# Side-chain replacements in a nanobody against a Paenibacillus Tyr recombinase domain-containing protein

Target sequence, possibly a single domain of the protein: MSRITKDELVLFISDLEKYEDIALLLCTFLGITREELSTLTVNSVLKDDLFLYDRDKTRVFNYNDTSEHQLLRSLLARMNEEEIRNISRNMDERFVRLGELINMKNMTFDYIRASGKEAGTF

Starting nanobody (VHH) sequence: QVQLVESGGGSVQAGGSLRLSCAASGQTNRIHTMGWFRQAPGKEREGVAALKVLFLIAYYADSVKGRFTVSLDNAKNTVYLQMNSLKPEDTALYYCAAAEYNRRERLPPSAYDYWGQGTQVTVSA

Predicted starting complex, target first:
């Protein structure tokens, strides 16, 4: 039951076809919450920052110089409005399907988020 | 609507080096993969190298591993193919290609949406 590492995650997401699937996994690994994901729009995505909302709380996700933050910045800048809104769409079903690609039957939001925390991303 | 223009081809003796360039223009923000292909007379076009531009992950045909290197200059939207230790069998017309979608297969020509006109590389014994 080992956690997925940063290098393993990056290699896995590099083979995914859809930007919204790449973004789902990467955002989750970086500590963005379910509620924050569900409220993303194109207006959340700025050049140097990502504005996140969790019901009555707001925060600014500042991109640092790490490769995973710069990857997320570059990825979100390439995505259109529909793709950004689709990041959270049916996420639990999509985690199951994405986990099947690497024979991981227990890949969930919580698993990927915990893996990110263990890797020190947040 | 992506245009690709190759340059840097030429003639060299075996053991020599050349660097090919592929300048991309147009709607380049959606390009996922850049590829290099080659075609010798009477042969099928074959994939040589590919680069996933978001991840900077490169893939190579077995025949060129260790000799060829693909790289990207994001500021110029230009991908390069550095070819070292050239052999006569590397003689071919070299094409740059680009794909808007991430496909699992990276070296088949069918994976690519846009093509340049090619640049000739000739390697003499």
């Amino acid at each position: 039951m080992s956690r997925i590492t940063k290098d393993e995650l990056v290699l896995f997401i590099s083979d995914l076809e859809k930007y919204e699937d790449i973004a789902l996994l990467l955002c989750t690994f970086l500590g963005i919450t379910r509620e924050e994901l569900s409220t993303l729009t194109v207006n959340s995505v700025l050049k140097d920052d990502l504005f996140l909302y969790d019901r009555d709380k707001t925060r600014v996700f500042n991109y640092n110089d790490t490769s995973e933050h710069q990857l997320l910045r570059s990825l979100l800048a390439r995505m259109n409005e529909e793709e950004i809104r689709n990041i959270s769409r049916n996420m639990d079903e999509r985690f199951v399907r994405l986990g099947e690609l690497i024979n991981m039957k227990n890949m969930t939001f919580d698993y990927i988020r915990a893996s990110g925390k263990e890797a020190g991303t947040f | 609507q992506v245009q690709l223009v190759e340059s840097g081809g030429g003639s060299v003796q075996a053991g020599g080096s050349l660097r090919l360039s592929c300048a991309a223009s147009g709607q380049t923000n959606r390009i996922h993969t850049m590829g290099w292909f080659r075609q010798a007379p009477g042969k099928e076009r074959e994939g040589v190298a590919a680069l996933k531009v978001l991840f900077l992950i490169a893939y190579y045909a077995d025949s060129v591993k260790g000799r060829f290197t693909v790289s990207l200059d994001n500021a110029k939207n230009t991908v390069y193919l550095q070819m070292n230790s050239l052999k006569p069998e590397d003689t071919a017309l070299y094409y740059c290609a680009a794909a808007e979608y991430n496909r699992r297969e990276r070296l088949p020509p069918s994976a690519y949406d846009y093509w340049g006109q090619g640049t000739q590389v000739t390697v003499s014994a």

The site on the target combines helical residues (V10, I13, S14, D15, Y19, I22, L71, S74, L75, R78 and E83) with loop residues (L16, E17, K18, M79 and N80). Nanobody numbering is sequential along the chain. All structures and binding outcomes here come from prediction, and none has been measured.

In the starting model, the binder's CDR1 holds target R78 through the backbones of N29 and I31. Binder R30 hydrogen-bonds to the backbone of that arginine, lies against target Y19 and forms a salt bridge with target E83. In CDR2, L54 and F55 cover a largely nonpolar helical surface, while K52 bonds to the backbone of target S14 and pairs with target D15. In CDR3, N102 bonds to the target backbone from S14 to L16, and R106 also pairs with target D15.

Each mutant is built on, and compared with, the best design so far, called the incumbent.

## CDR2 and the helical surface

The first mutant combines K52R, L54V and I57T in CDR2, and predicted affinity decreases sharply. No reliable complex is obtained, so the new contacts are unknown. Arginine keeps the charge of K52 but has a bulkier tip, which may fit poorly between target S14 and D15. Valine has less reach than L54 toward target L71, S74 and L75, while I57 only grazes target S14 to begin with. The three effects cannot be separated.

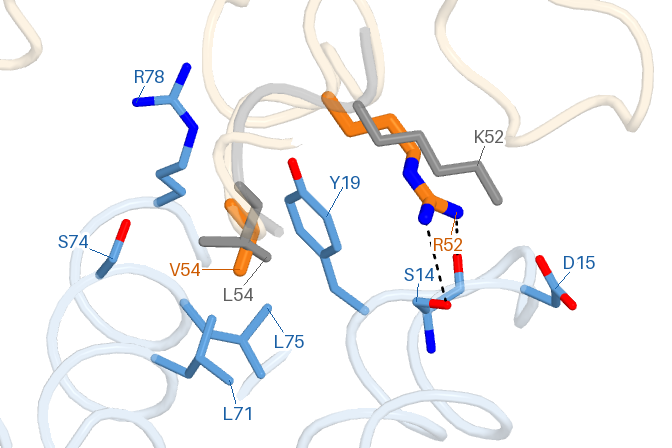
L54V and K52R near target S14, D15, L71, S74 and L75, with old side chains gray, new ones orange and target residues blue. Only one of the repeated predictions is pictured each time, with dashes for its possible hydrogen bonds; the text follows the consensus of the predictions, so the two can differ.

A mutant carrying L54Y, F55G and R106I underperforms in silico by a wide margin, again without a dependable binding mode. Glycine removes the ring that rests against target I13, S14, I22 and L71, and tyrosine puts a larger, partly polar group in the leucine's place. Isoleucine cannot keep the CDR3 salt bridge to target D15. The starting design remains the incumbent.

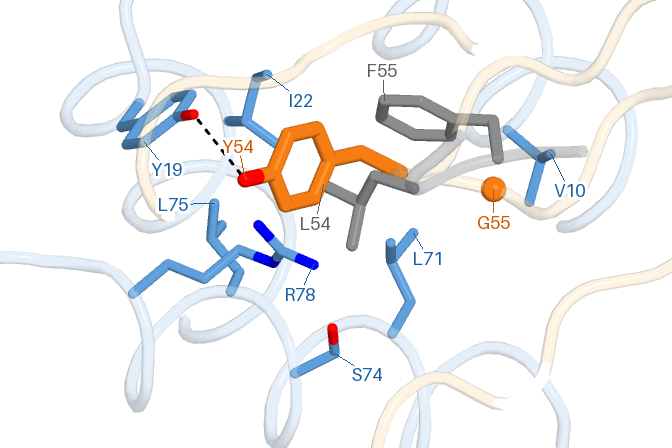
L54Y and F55G near target Y19, I22, L71, S74 and L75.

## Around target Y19 and R78

With H32W in CDR1 and V53T in CDR2, predicted affinity increases. The histidine only brushes target S14 and Y19, whereas the broader tryptophan ring settles against target Y19 and I22. Threonine is about the size of valine, but its hydroxyl turns a marginal contact with target R78 into a hydrogen bond. Binder L54 also gains contact with that arginine, while N102 stops leaning on target L16. Either replacement could account for the gain, and both enter the incumbent.

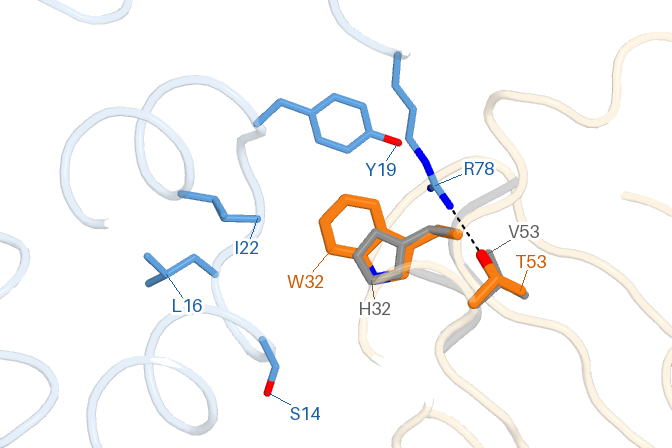
H32W and V53T with target S14, Y19, I22 and R78.

## CDR3 and its neighboring loops

Pairing N29E in CDR1 with N102S in CDR3 produces a large decrease in predicted affinity. In the incumbent, N102 bonds to the backbone of target S14 and L16. Serine keeps the L16 bond and touches target E17 but loses S14, plausibly because a short hydroxyl cannot span what the amide does. Position 29 stays at the fringe of target R78 with either side chain, so the added negative charge earns no salt bridge.

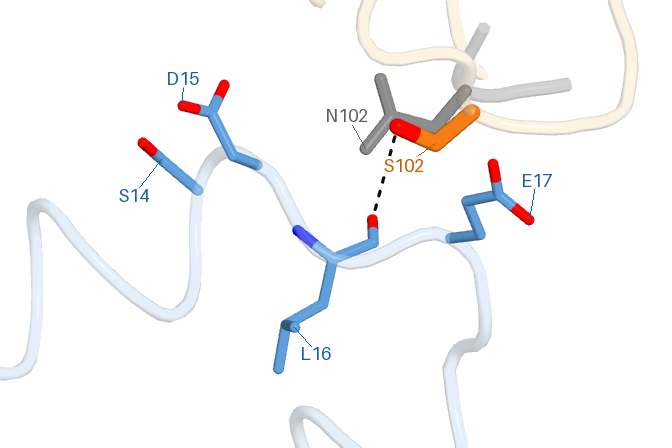
N102S beside target S14, D15, L16 and E17.

The combination of L54V, F55I and R106E strongly underperforms in silico, and the model finds no convincing placement for it. Both CDR2 positions stay hydrophobic but become smaller and branched close to the backbone, which may leave the surface around target L71 poorly covered. Glutamate at 106 also replaces the salt bridge to target D15 with a like charge.

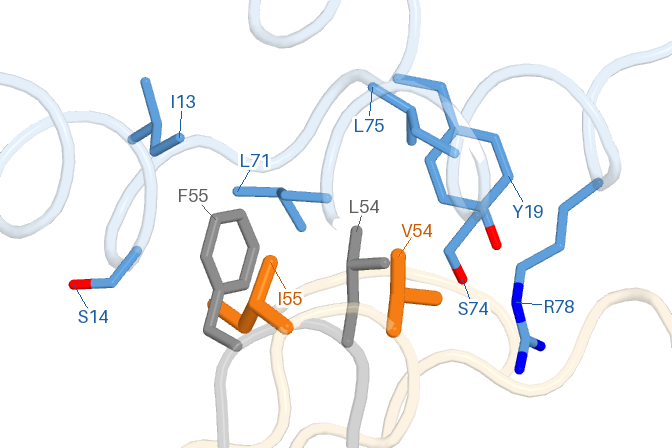
L54V and F55I near target I13, S14, L71, S74 and L75.

A99K, Y101S and E105G, all in CDR3, give a mutant that outperforms the incumbent in silico. None of these positions contacts the target consistently, before or after, so contacts do not explain the result. A change in loop shape is possible, as is a benefit from greater positive charge near the acidic target residues D15 and E17. All three are carried forward.

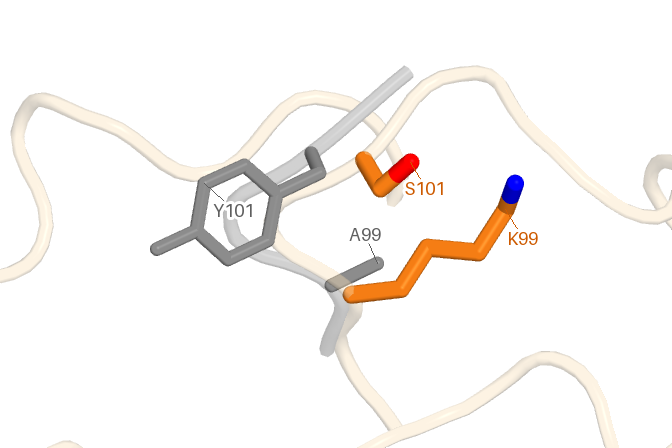
A99K and Y101S, with no target residue near enough to be drawn.

When N29Q and I31D in CDR1 are joined by N102F, predicted affinity decreases steeply and the complex is no longer modelled with confidence. Phenylalanine cannot make the side-chain hydrogen bonds that N102 now offers the backbone of target S14, D15 and L16. Binder I31 holds target R78 through its main chain, which aspartate could do in principle, although a charge there might disturb the loop. N29 has only glancing contacts with target Y19 and R78 in this incumbent.

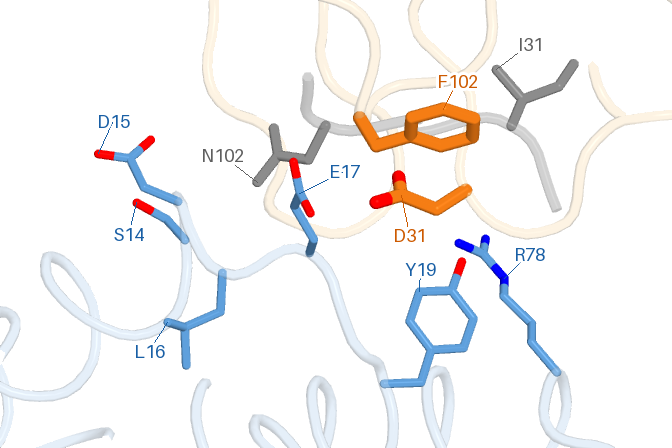
N102F and I31D near target S14, D15, L16, Y19 and R78.

## The CDR2 tip and its flanks

The next mutant carries T53V and L56G in CDR2 and E100L in CDR3, and its predicted affinity increases. Returning to valine gives up the hydrogen bond to target R78, so that bond is dispensable in this background. Positions 56 and 100 have no persistent contact in either form, leaving the gain unexplained by contacts. Glycine may ease the turn after F55, and E100L removes another negative charge, but neither is tested alone. This mutant becomes the incumbent.

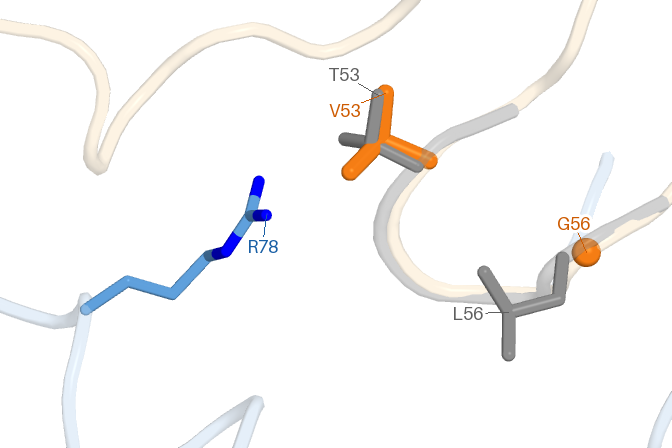
T53V and L56G, shown with target R78.

K52R, F55P and I57V together underperform heavily in silico, with no trustworthy bound structure. Proline removes the aromatic ring from target I13, S14, I22 and L71 and constrains the loop backbone. Arginine again takes the place of the lysine serving target S14 and D15, while I57 merely skims target L11 and S14. Since K52R has appeared only alongside a change at 54 or 55, its own cost is unknown.

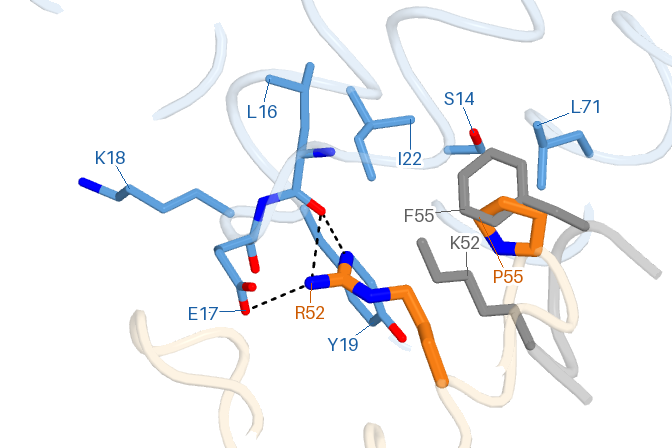
K52R and F55P near target S14, L16, Y19, I22 and L71.

For F55I with I57F, predicted affinity decreases greatly. Isoleucine at 55 still meets target S14 and L71 but no longer reaches I13 or I22. The new phenylalanine at 57 lies against target V10 and S14, and binder N102 loses its bond to the backbone of target D15. A ring two positions along evidently does not compensate, which suggests that where the aromatic group sits matters more than the loop's overall hydrophobicity.

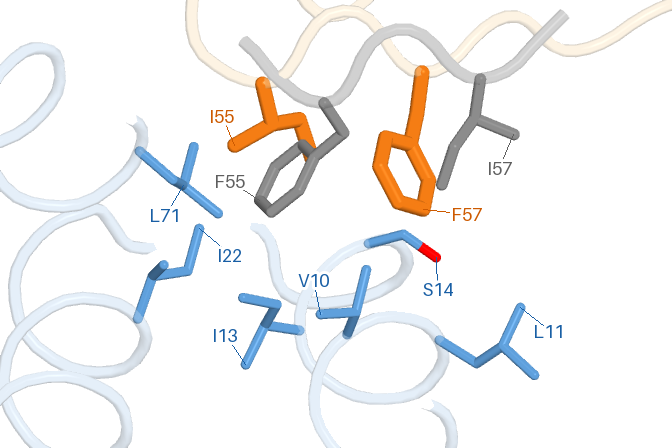
F55I and I57F with target V10, I13, S14, I22 and L71.

## Contacts across all three loops

One replacement in each CDR, namely R30F, L54F and R103Q, yields a mutant that underperforms badly in silico and cannot be placed reliably on the target. Phenylalanine at 30 might still lie against target Y19, but it can neither pair with E83 nor offer a side-chain bond to the R78 backbone. Glutamine at 103 gives up a salt bridge that the incumbent makes with target E17. At 54, a rigid ring may not fit where leucine meets target L71, S74, L75 and R78.

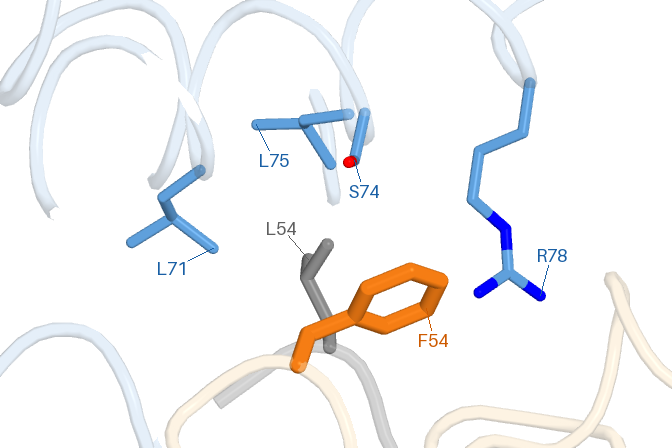
L54F near target L71, S74, L75 and R78.

Predicted affinity also decreases markedly with N29S, L54F and F55Y, and the binding mode is left unresolved. Serine could in principle preserve the main-chain bond from position 29 to target R78. The other replacements enlarge both hydrophobic residues of the CDR2 tip, and tyrosine brings a hydroxyl toward target I13, I22 and L71. Crowding or burial of that polar group is a plausible cause.

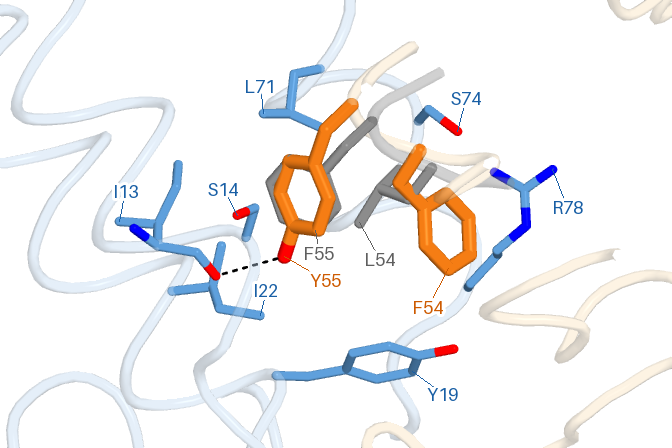
F55Y and L54F near target I13, I22, L71, S74 and R78.

The mutant with I31T, Y59R and R103E shows a large decrease in predicted affinity. Threonine retains the main-chain bond to target R78, although binder L54 loses its contact with that residue. Arginine at 59 makes no lasting contact, whereas the tyrosine lightly touches target D15. The clearest chemical change is at 103, where close contact and a salt bridge with target E17 give way to a faint contact between like charges. That reversal may contribute, but it is not isolated.

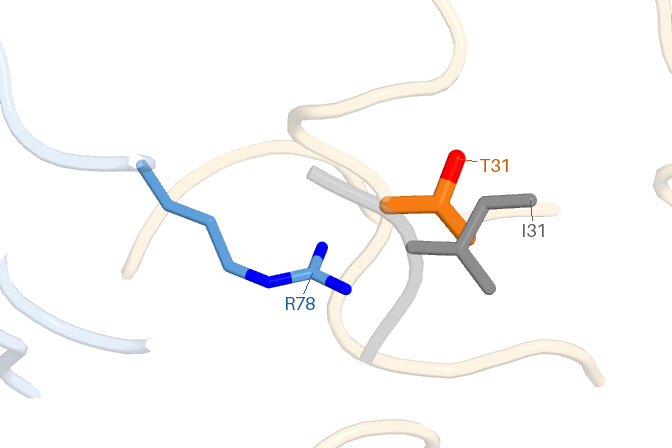
I31T beside target R78.

With T33I in CDR1, V53T in CDR2 and R106Y in CDR3, the mutant outperforms the incumbent in silico. Threonine restores the hydrogen bond to target R78, while position 33 has no stable contact either way. R106 has already lost its salt bridge in the incumbent, so tyrosine, which just reaches target D15, sacrifices little.

Elsewhere, binder N29 now lies against target R78, bonds to its backbone and uses its own backbone to bond to target Y19. Binder N102 loses its bond to target D15, and R103 no longer rests against target E17. A closer CDR1 fit may outweigh these losses in CDR3. All three replacements are kept.

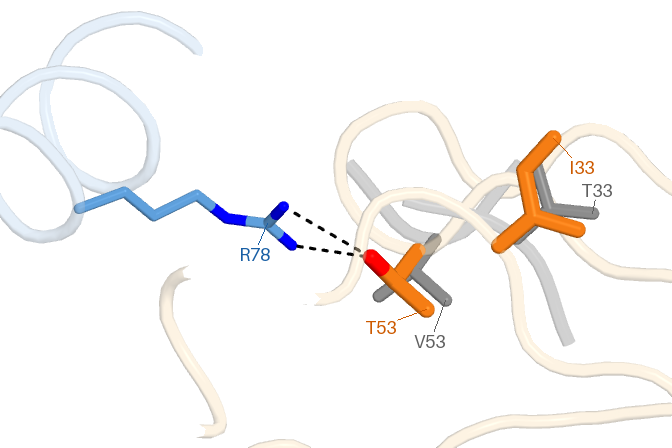
V53T and T33I, shown with target R78.

Introducing W32F, L54P and Y106L makes predicted affinity decrease substantially. The smaller ring at 32 keeps target Y19 and I22 but loses E17 and K18, which tryptophan also covers in the incumbent. Proline at 54 retains only target R78, abandoning L71, S74 and L75, and leucine at 106 has no regular contact. Binder N29 loses its hold on target Y19 and R78. New contacts from binder N102 to target L16, and from binder R104 to target D15, including a salt bridge, apparently do not make up the difference.

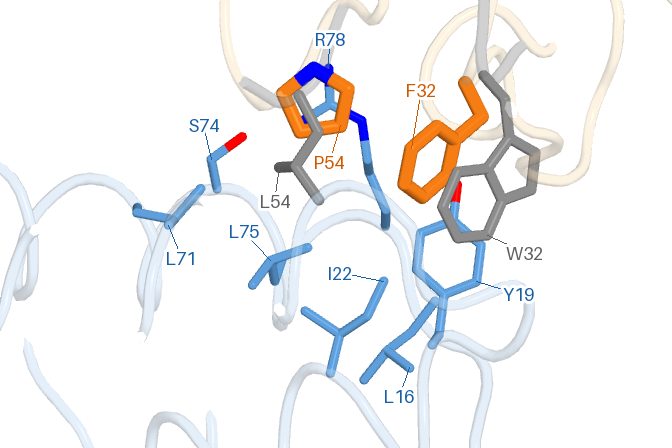
W32F and L54P with target Y19, I22, L71, S74, L75 and R78.

## The resulting design and the target's preferences

The best design carries H32W, T33I, V53T, L56G, A99K, E100L, Y101S, E105G and R106Y. It far outperforms the starting nanobody in silico, and its interface is modelled with confidence.

Final sequence: QVQLVESGGGSVQAGGSLRLSCAASGQTNRIWIMGWFRQAPGKEREGVAALKTLFGIAYYADSVKGRFTVSLDNAKNTVYLQMNSLKPEDTALYYCAAKLSNRRGYLPPSAYDYWGQGTQVTVSA

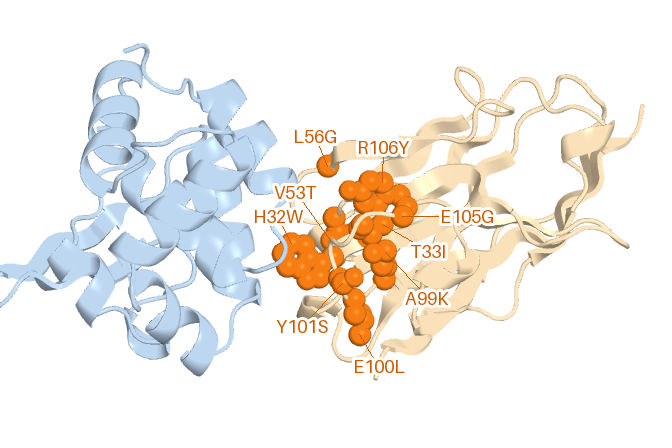
The whole final complex, with the target pale blue, the binder pale orange and side chains that differ from the start as orange spheres.

The predictions favor a hydrophobic CDR2 tip of specific shape: leucine at 54 against target L71, S74, L75 and R78, and phenylalanine at 55 against target I13, S14, I22 and L71. Every mutant that alters either position does much worse, whether the side chain shrinks or grows, although each also carries other replacements. A large aromatic at 32, here tryptophan, extends the coverage over target E17, K18, Y19 and I22.

Around this core, the predictions favor polar groups that meet the target's backbone and acidic side chains. These are R30 for target R78 and E83, K52 for target S14 and D15, and N102 for target S14 and L16. Binder N29 and the main chain of I31 also hold target R78. Threonine at 53 adds a bond to it, though valine is compatible with a gain as well.

The computed results argue against resizing 54 or 55, putting proline or glycine there, replacing the amide at 102, or placing acidic residues opposite target D15 and E17. They leave the most room for change at positions with little direct contact, such as 33, 56, 99 to 101 and 105.